# Fitting a helical minibinder to a 14-3-3 surface

This site on a 14-3-3 beta/alpha-like protein poses a mixed chemical problem. Its helices display leucines and isoleucines beside asparagines and acidic side chains, so a binder must cover greasy patches while accommodating polar groups that would otherwise bond to water.

Target sequence: MKGDYYRYLAEVASESSKDDTKTKSQHAYQTAFQLSEQHLPSTHPIRLGLALNFSVFFYEIVNNPSEACTLAKKAFDDAIAELDSLKEDSYKDSTLIMQLLRDNLTLWTSDGNDDDDQVDAD

The starting binder has 64 residues and meets the target with two helices: MSEEEKNKILREQIKQLLILRSIILKYKKKGDDDDDGEVAQIIDILLELFGELIIELLKKIENN

Backbone model:
Amino acid sequence: MKGDYYRYLAEVASESSKDDTKTKSQHAYQTAFQLSEQHLPSTHPIRLGLALNFSVFFYEIVNNPSEACTLAKKAFDDAIAELDSLKEDSYKDSTLIMQLLRDNLTLWTSDGNDDDDQVDAD
Amino acid sequence: MSEEEKNKILREQIKQLLILRSIILKYKKKGDDDDDGEVAQIIDILLELFGELIIELLKKIENN
Repeated sequence: MKGDYYRYLAEVASESSKDDTKTKSQHAYQTAFQLSEQHLPSTHPIRLGLALNFSVFFYEIVNNPSEACTLAKKAFDDAIAELDSLKEDSYKDSTLIMQLLRDNLTLWTSDGNDDDDQVDAD
Repeated sequence: MSEEEKNKILREQIKQLLILRSIILKYKKKGDDDDDGEVAQIIDILLELFGELIIELLKKIENN
């Protein structure tokens, strides 16, 4: 018998009923993201991957493009500010995920969504 | 945006997430054999969240 704390956390994240499932998923994303900020540099592929996954969840599931863009932009900007923490054996993974974050930001802000006030010239 | 264009974007996001998942799995295997276990917790939670998100995106395509 293994007291499997990880499965408990995953099980809490995956408990499902409709709106309750979104709330539980968001809580699991928030918990994992806070842990990644405590234990990983902003350029680490796991921390960047959490930010990407969480931002897509906000955009497509929660229907909150503003929060999705805020999260993706902050993750990208923090990684840019700390590029000297890139390690040679993971920098390709890190920069790929940063590129995906930027691609999503471009898509989400130039797509004619009006959450960013803008951009009339699609 | 047409439903077909929305579904194309959703399929691209699923491909993106699958690529990301394969990258994350490298870190589970090589993972630091670090005994504090917090990075392993993060990876396990993230992998579960990938599965949930991909299923929800597939449901959106089916409902479109």

All structures and binding changes here are computational predictions, not experimental observations.

## 1. L20W, E56P and L57W

With L20W, E56P and L57W, the design is predicted to bind worse than the starting sequence, our first running best. On binder helix 1, L20 contacts target G49, L52 and I97; tryptophan instead meets I46, G49, L50 and N53. On helix 2, W57 gains target I61 while P56 loses it, and the binder shifts. Added bulk or a helix-disrupting proline could be responsible.

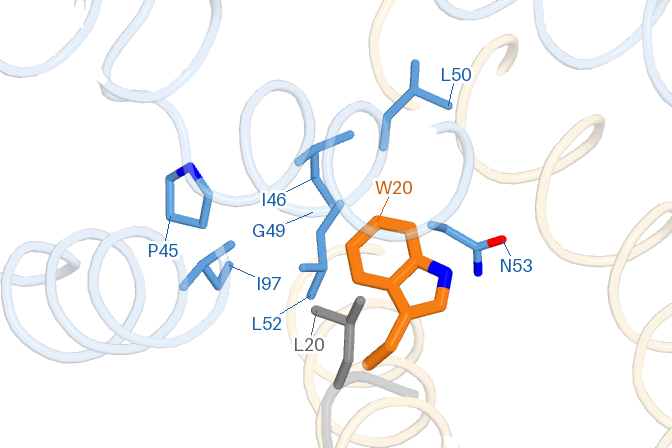
L20W near target G49, L52 and I97, with the old side chain gray, the new one orange and target residues blue. These views use one predicted model apiece and draw its polar contacts as dashes; the description keeps to bonds found in a majority of the models.

## 2. L20Y, I45L and L49I

L20Y, I45L and L49I greatly weaken predicted binding. Binder positions 45 and 49 keep their partners, but Y20 loses target G49 and L52, retaining only I97. An aromatic ring may fit this spot poorly, though the other substitutions could contribute.

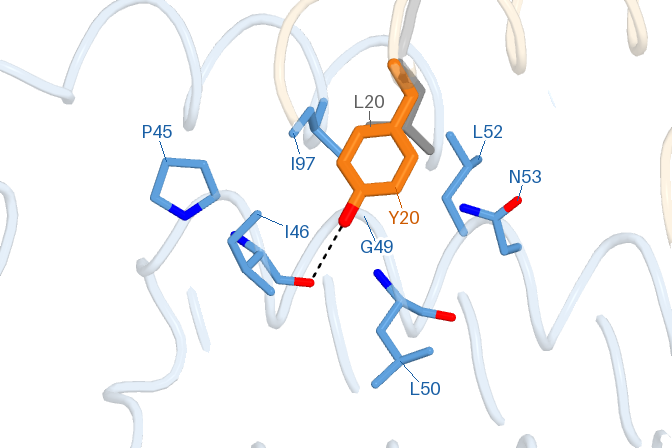
L20Y near target G49, L52 and I97.

## 3. Y27W and Q41M

Predicted binding with Y27W and Q41M holds. Late in helix 1, tryptophan does much the same job as tyrosine, covering target P45, I46 and S90 and hydrogen-bonding to D93. Binder position 41 only grazes target L35 either way. Ties are not carried forward.

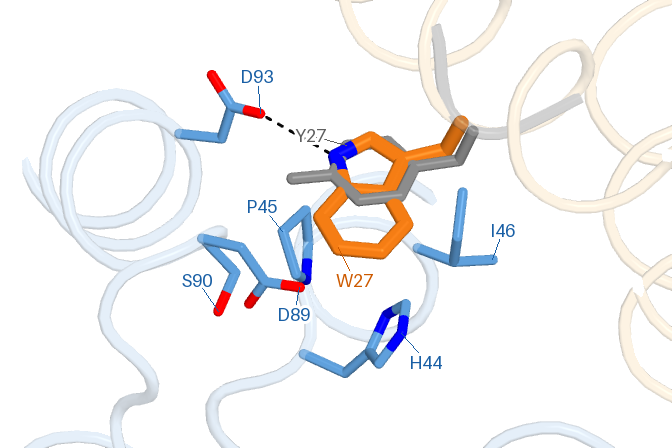
Y27W near target P45, I46, S90 and D93.

## 4. K26L and I45K

The predicted effect of K26L and I45K is strongly unfavorable. Leucine cannot keep binder K26's salt bridge to target D93, while lysine gives up binder I45's nonpolar contact with target A32. The binder also shifts. Removing a paired charge and adding one at a greasy contact are both plausible costs.

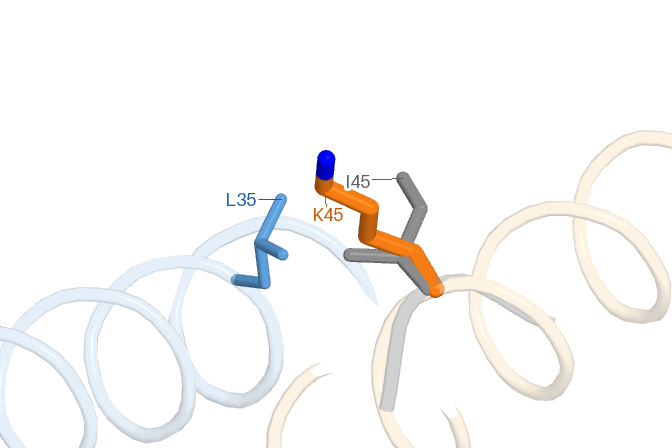
I45K near target L35, with the old binder overlaid on the new pose.

## 5. Q13R, I43F and K60N

The Q13R, I43F and K60N variant is modelled as a far worse binder than the running best. Binder R13 gains a salt bridge to target E60, but N60 loses lysine's salt bridge and backbone hydrogen bond to that residue. Binder F43 still meets target I46. The new ion pair may not repay the losses, or the larger side chains may fit awkwardly.

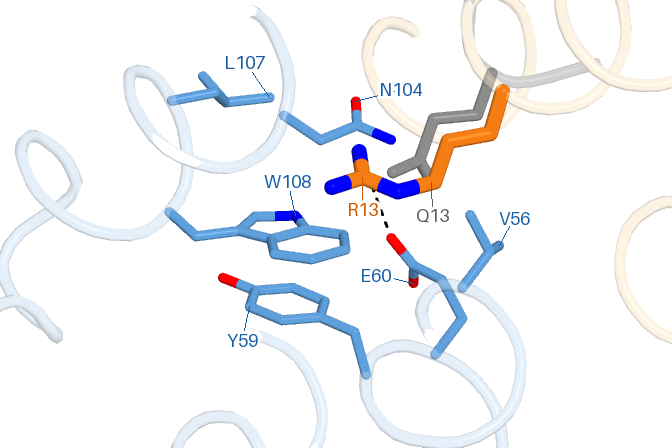
Q13R near target V56, E60 and W108.

## 6. L46I, L49F and E52R

L46I, L49F and E52R weaken computed binding. Along helix 2, position 46 trades target N53 for G49, F49 adds target A13, and position 52 moves its hydrogen bonding from target S25 to S16 and the A13 backbone. Binder I45 loses target A32, suggesting that the new contacts disturb neighboring packing.

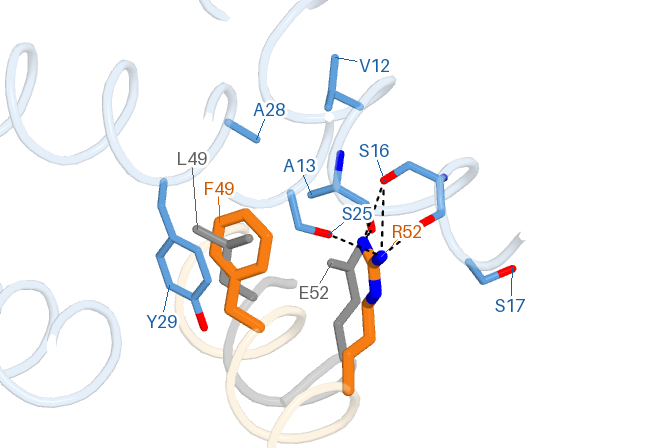
L49F and E52R near target A13, S16, S25 and Y29.

## 7. A40G and I42V

With A40G and I42V, modelled binding stays about level. Binder position 40 has no lasting target contact before or after. The shorter V42 loses target L50 but keeps L35 and S36, which apparently suffices.

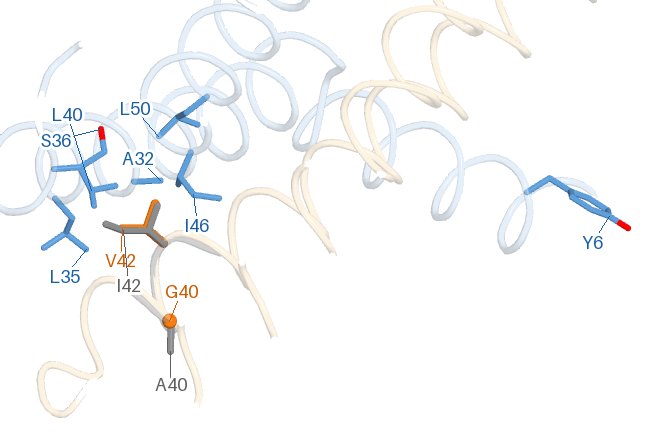
I42V and A40G with target L35, S36 and L50.

## 8. I24L, I45V and L49A

I24L, I45V and L49A have a strongly unfavorable predicted effect. Binder L24 still meets target I46, and V45 touches target A28 and A32, but A49 keeps only target Y29. Shrinking two side chains a helical turn apart probably thins the hydrophobic face of helix 2.

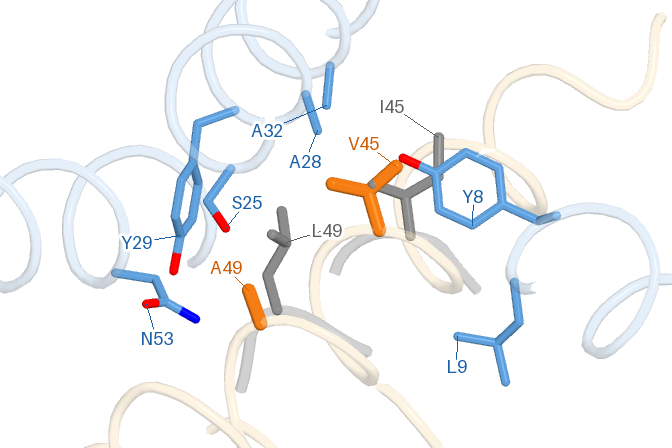
L49A and I45V near target A28, Y29 and A32.

## 9. M1R and E38T

The M1R and E38T variant is expected to bind about as well as the running best. Binder T38 preserves the contact with target H39, and R1 adds a salt bridge to target D111. An ion pair at a presumably mobile chain end may be worth little.

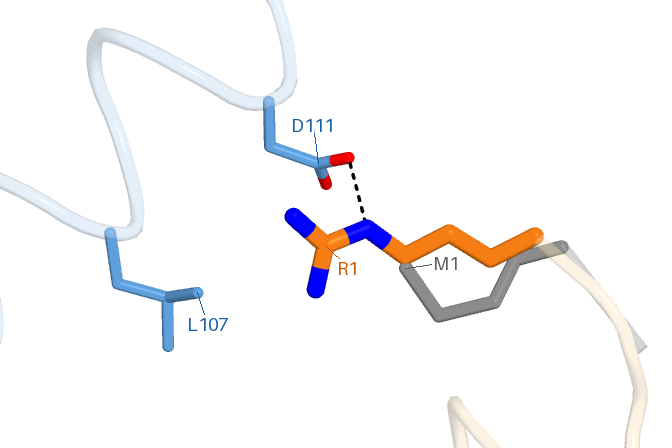
M1R near target L107 and D111.

## 10. Q41L and I45L

Q41L and I45L leave predicted binding essentially unchanged. Binder L41 only brushes target L35, as glutamine does, and L45 maintains the packing against target A32. This tolerance points toward positions 20 or 49 as the trouble in design 2.

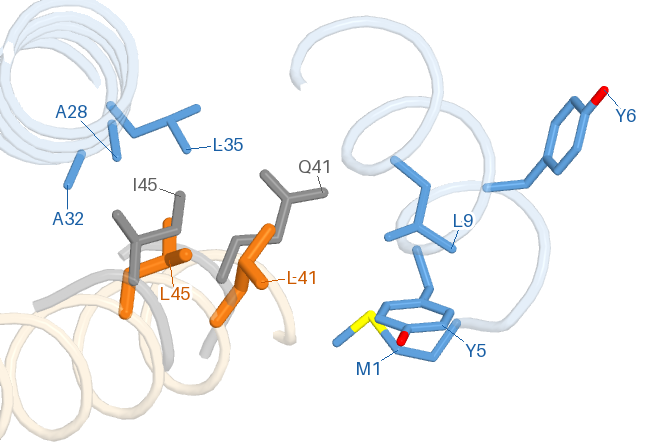
I45L and Q41L near target A32 and L35.

## 11. Y27I, L46S and E52D

Computed binding with Y27I, L46S and E52D holds. Binder I27 still covers target P45 and I46, and S46 still touches target L50, but hydrogen bonds to target D93 and S25 disappear, as does binder K60's salt bridge. The contacts do not explain why these losses cost so little.

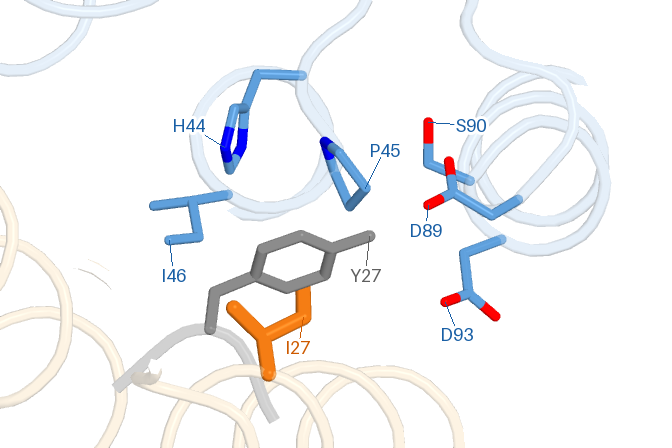
Y27I near target P45, I46 and D93.

## 12. L17K, E48L and L49M

The modelled effect of L17K, E48L and L49M is unfavorable. Binder K17 adds a hydrogen bond to target N53 and a contact with V56. Position 48 remains without a steady partner, and M49 keeps target A28 and Y29. Partly burying lysine's charge may cost more than its hydrogen bond returns, or methionine may fit less snugly.

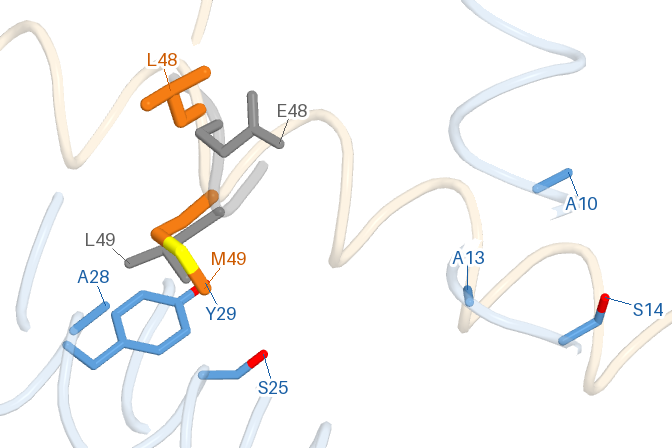
L49M and E48L with target A28 and Y29.

## 13. L25E and E56R

The L25E and E56R variant is predicted to bind better than the running best, and both substitutions are carried forward. Binder R56 keeps glutamate's contact with target I61 and adds hydrogen bonds to target S25 and the T21 backbone, plausibly thanks to arginine's reach and donor groups. Binder position 25 has no steady target contact either way, though glutamate could help indirectly by suiting solvent better.

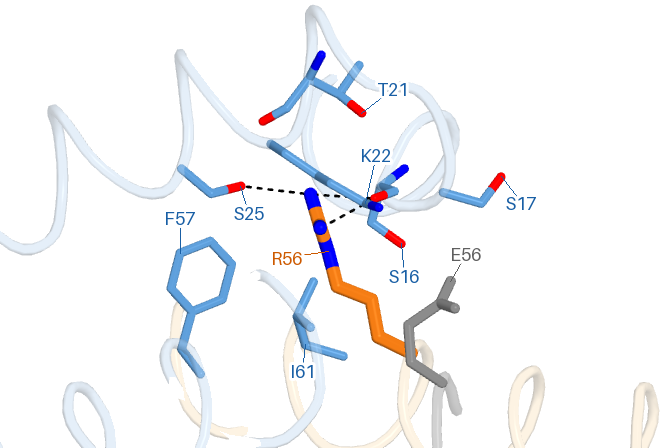
E56R near target T21, S25 and I61.

## 14. M1N, I23F and I45F

M1N, I23F and I45F sharply weaken predicted binding relative to the new running best. Binder position 1 loses only a glancing contact, and F23 still meets target D93. F45 keeps target A32 but loses Y5, while binder L46 leaves target N53. The rings may be too bulky for close packing.

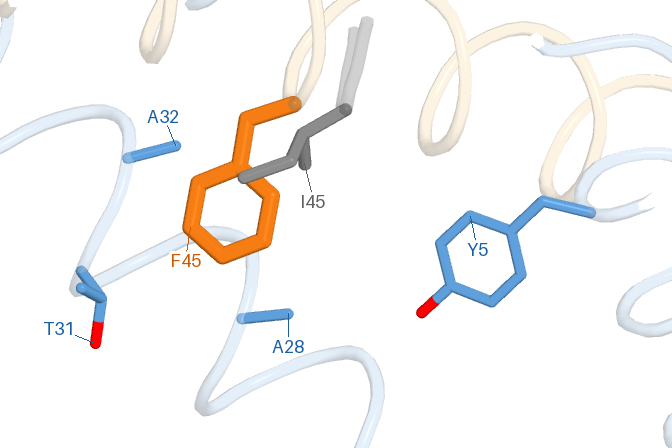
I45F near target Y5 and A32.

## 15. Y27M and D44F

Expected binding with Y27M and D44F worsens. Binder M27 retains target H44, P45 and I46 but loses S90 and the D93 hydrogen bond. F44 gives up aspartate's faint contacts with target K2 and Y6. Design 11 tolerates losing that same hydrogen bond, so a greasy phenylalanine without a target partner may be part of the cost.

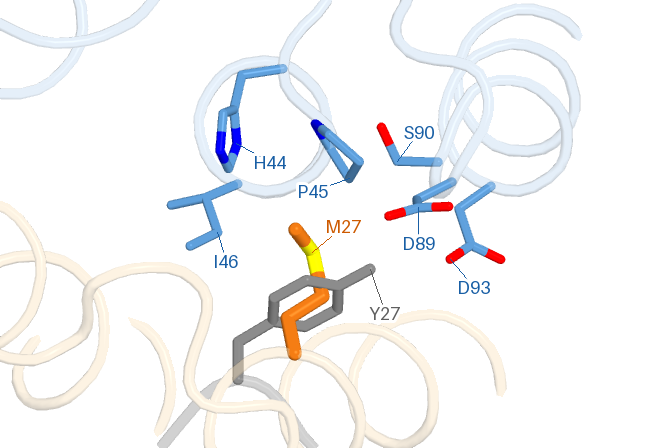
Y27M near target P45, I46, S90 and D93.

## 16. E12R, Q13L and F50S

The predicted effect of E12R, Q13L and F50S is favorable, and all are kept. Binder L13 lies against target V56 and E60, where the running best's glutamine meets only V56. Position 12, previously without a steady partner, now skims target D103 and L107, while S50 retreats from phenylalanine's packing against target N53. Better nonpolar cover, a positive charge near an acid and relief of crowding could each contribute.

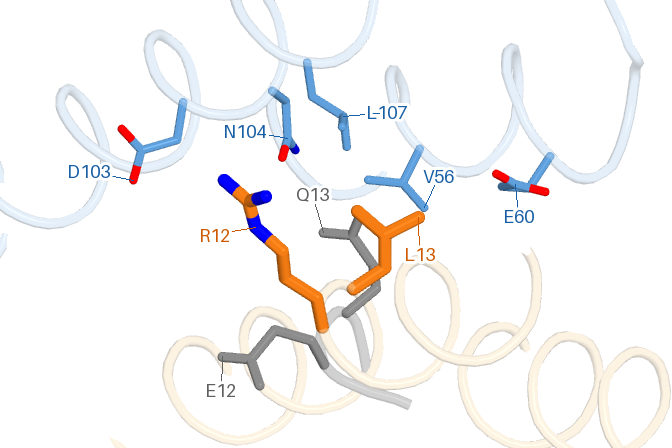
Q13L and E12R near target V56, E60, D103 and L107.

## What the target wants

Design 16 is the overall best, with predicted binding far better than the start. It carries E12R, Q13L, L25E, F50S and E56R.

Final sequence: MSEEEKNKILRRLIKQLLILRSIIEKYKKKGDDDDDGEVAQIIDILLELSGELIIRLLKKIENN

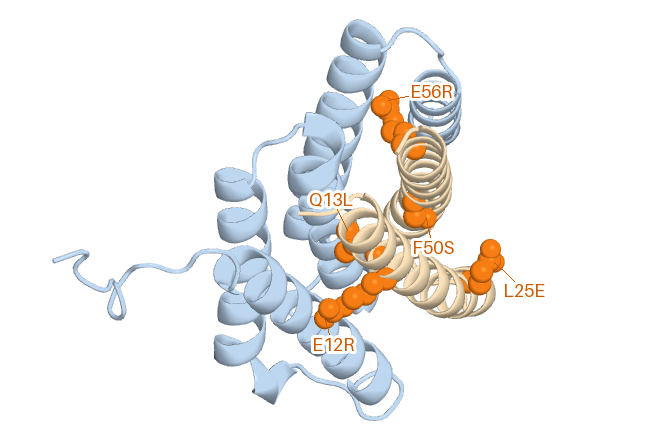
The final complex, with the target pale blue, the binder pale orange and side chains that differ from the start as orange spheres.

Because substitutions come in groups, preferences at single positions are inferences. The predictions favor medium-sized aliphatic side chains along the binder's contact face: leucine at 13 against target V56, at 17 against N53, at 20 against G49 and I97, and at 49 against A28 and Y29, with isoleucine or leucine at 45. Binder L53, never varied, covers target V56, F57 and I61. Binder position 27 accepts tyrosine, tryptophan or isoleucine over target P45 and I46.

Around that face, the favored design pairs binder K26 with target D93 and binder K60 with target E60. It places arginine at 56 against target I61, although that arginine's hydrogen bonds do not all persist, and a small serine at 50.

The predictions argue against aromatic bulk at binder positions 20 and 45, lysine at 17 or 45, proline within helix 2, and replacing L49. Extra contacts alone do not reliably improve predicted binding; preserving the aliphatic fit appears to matter more.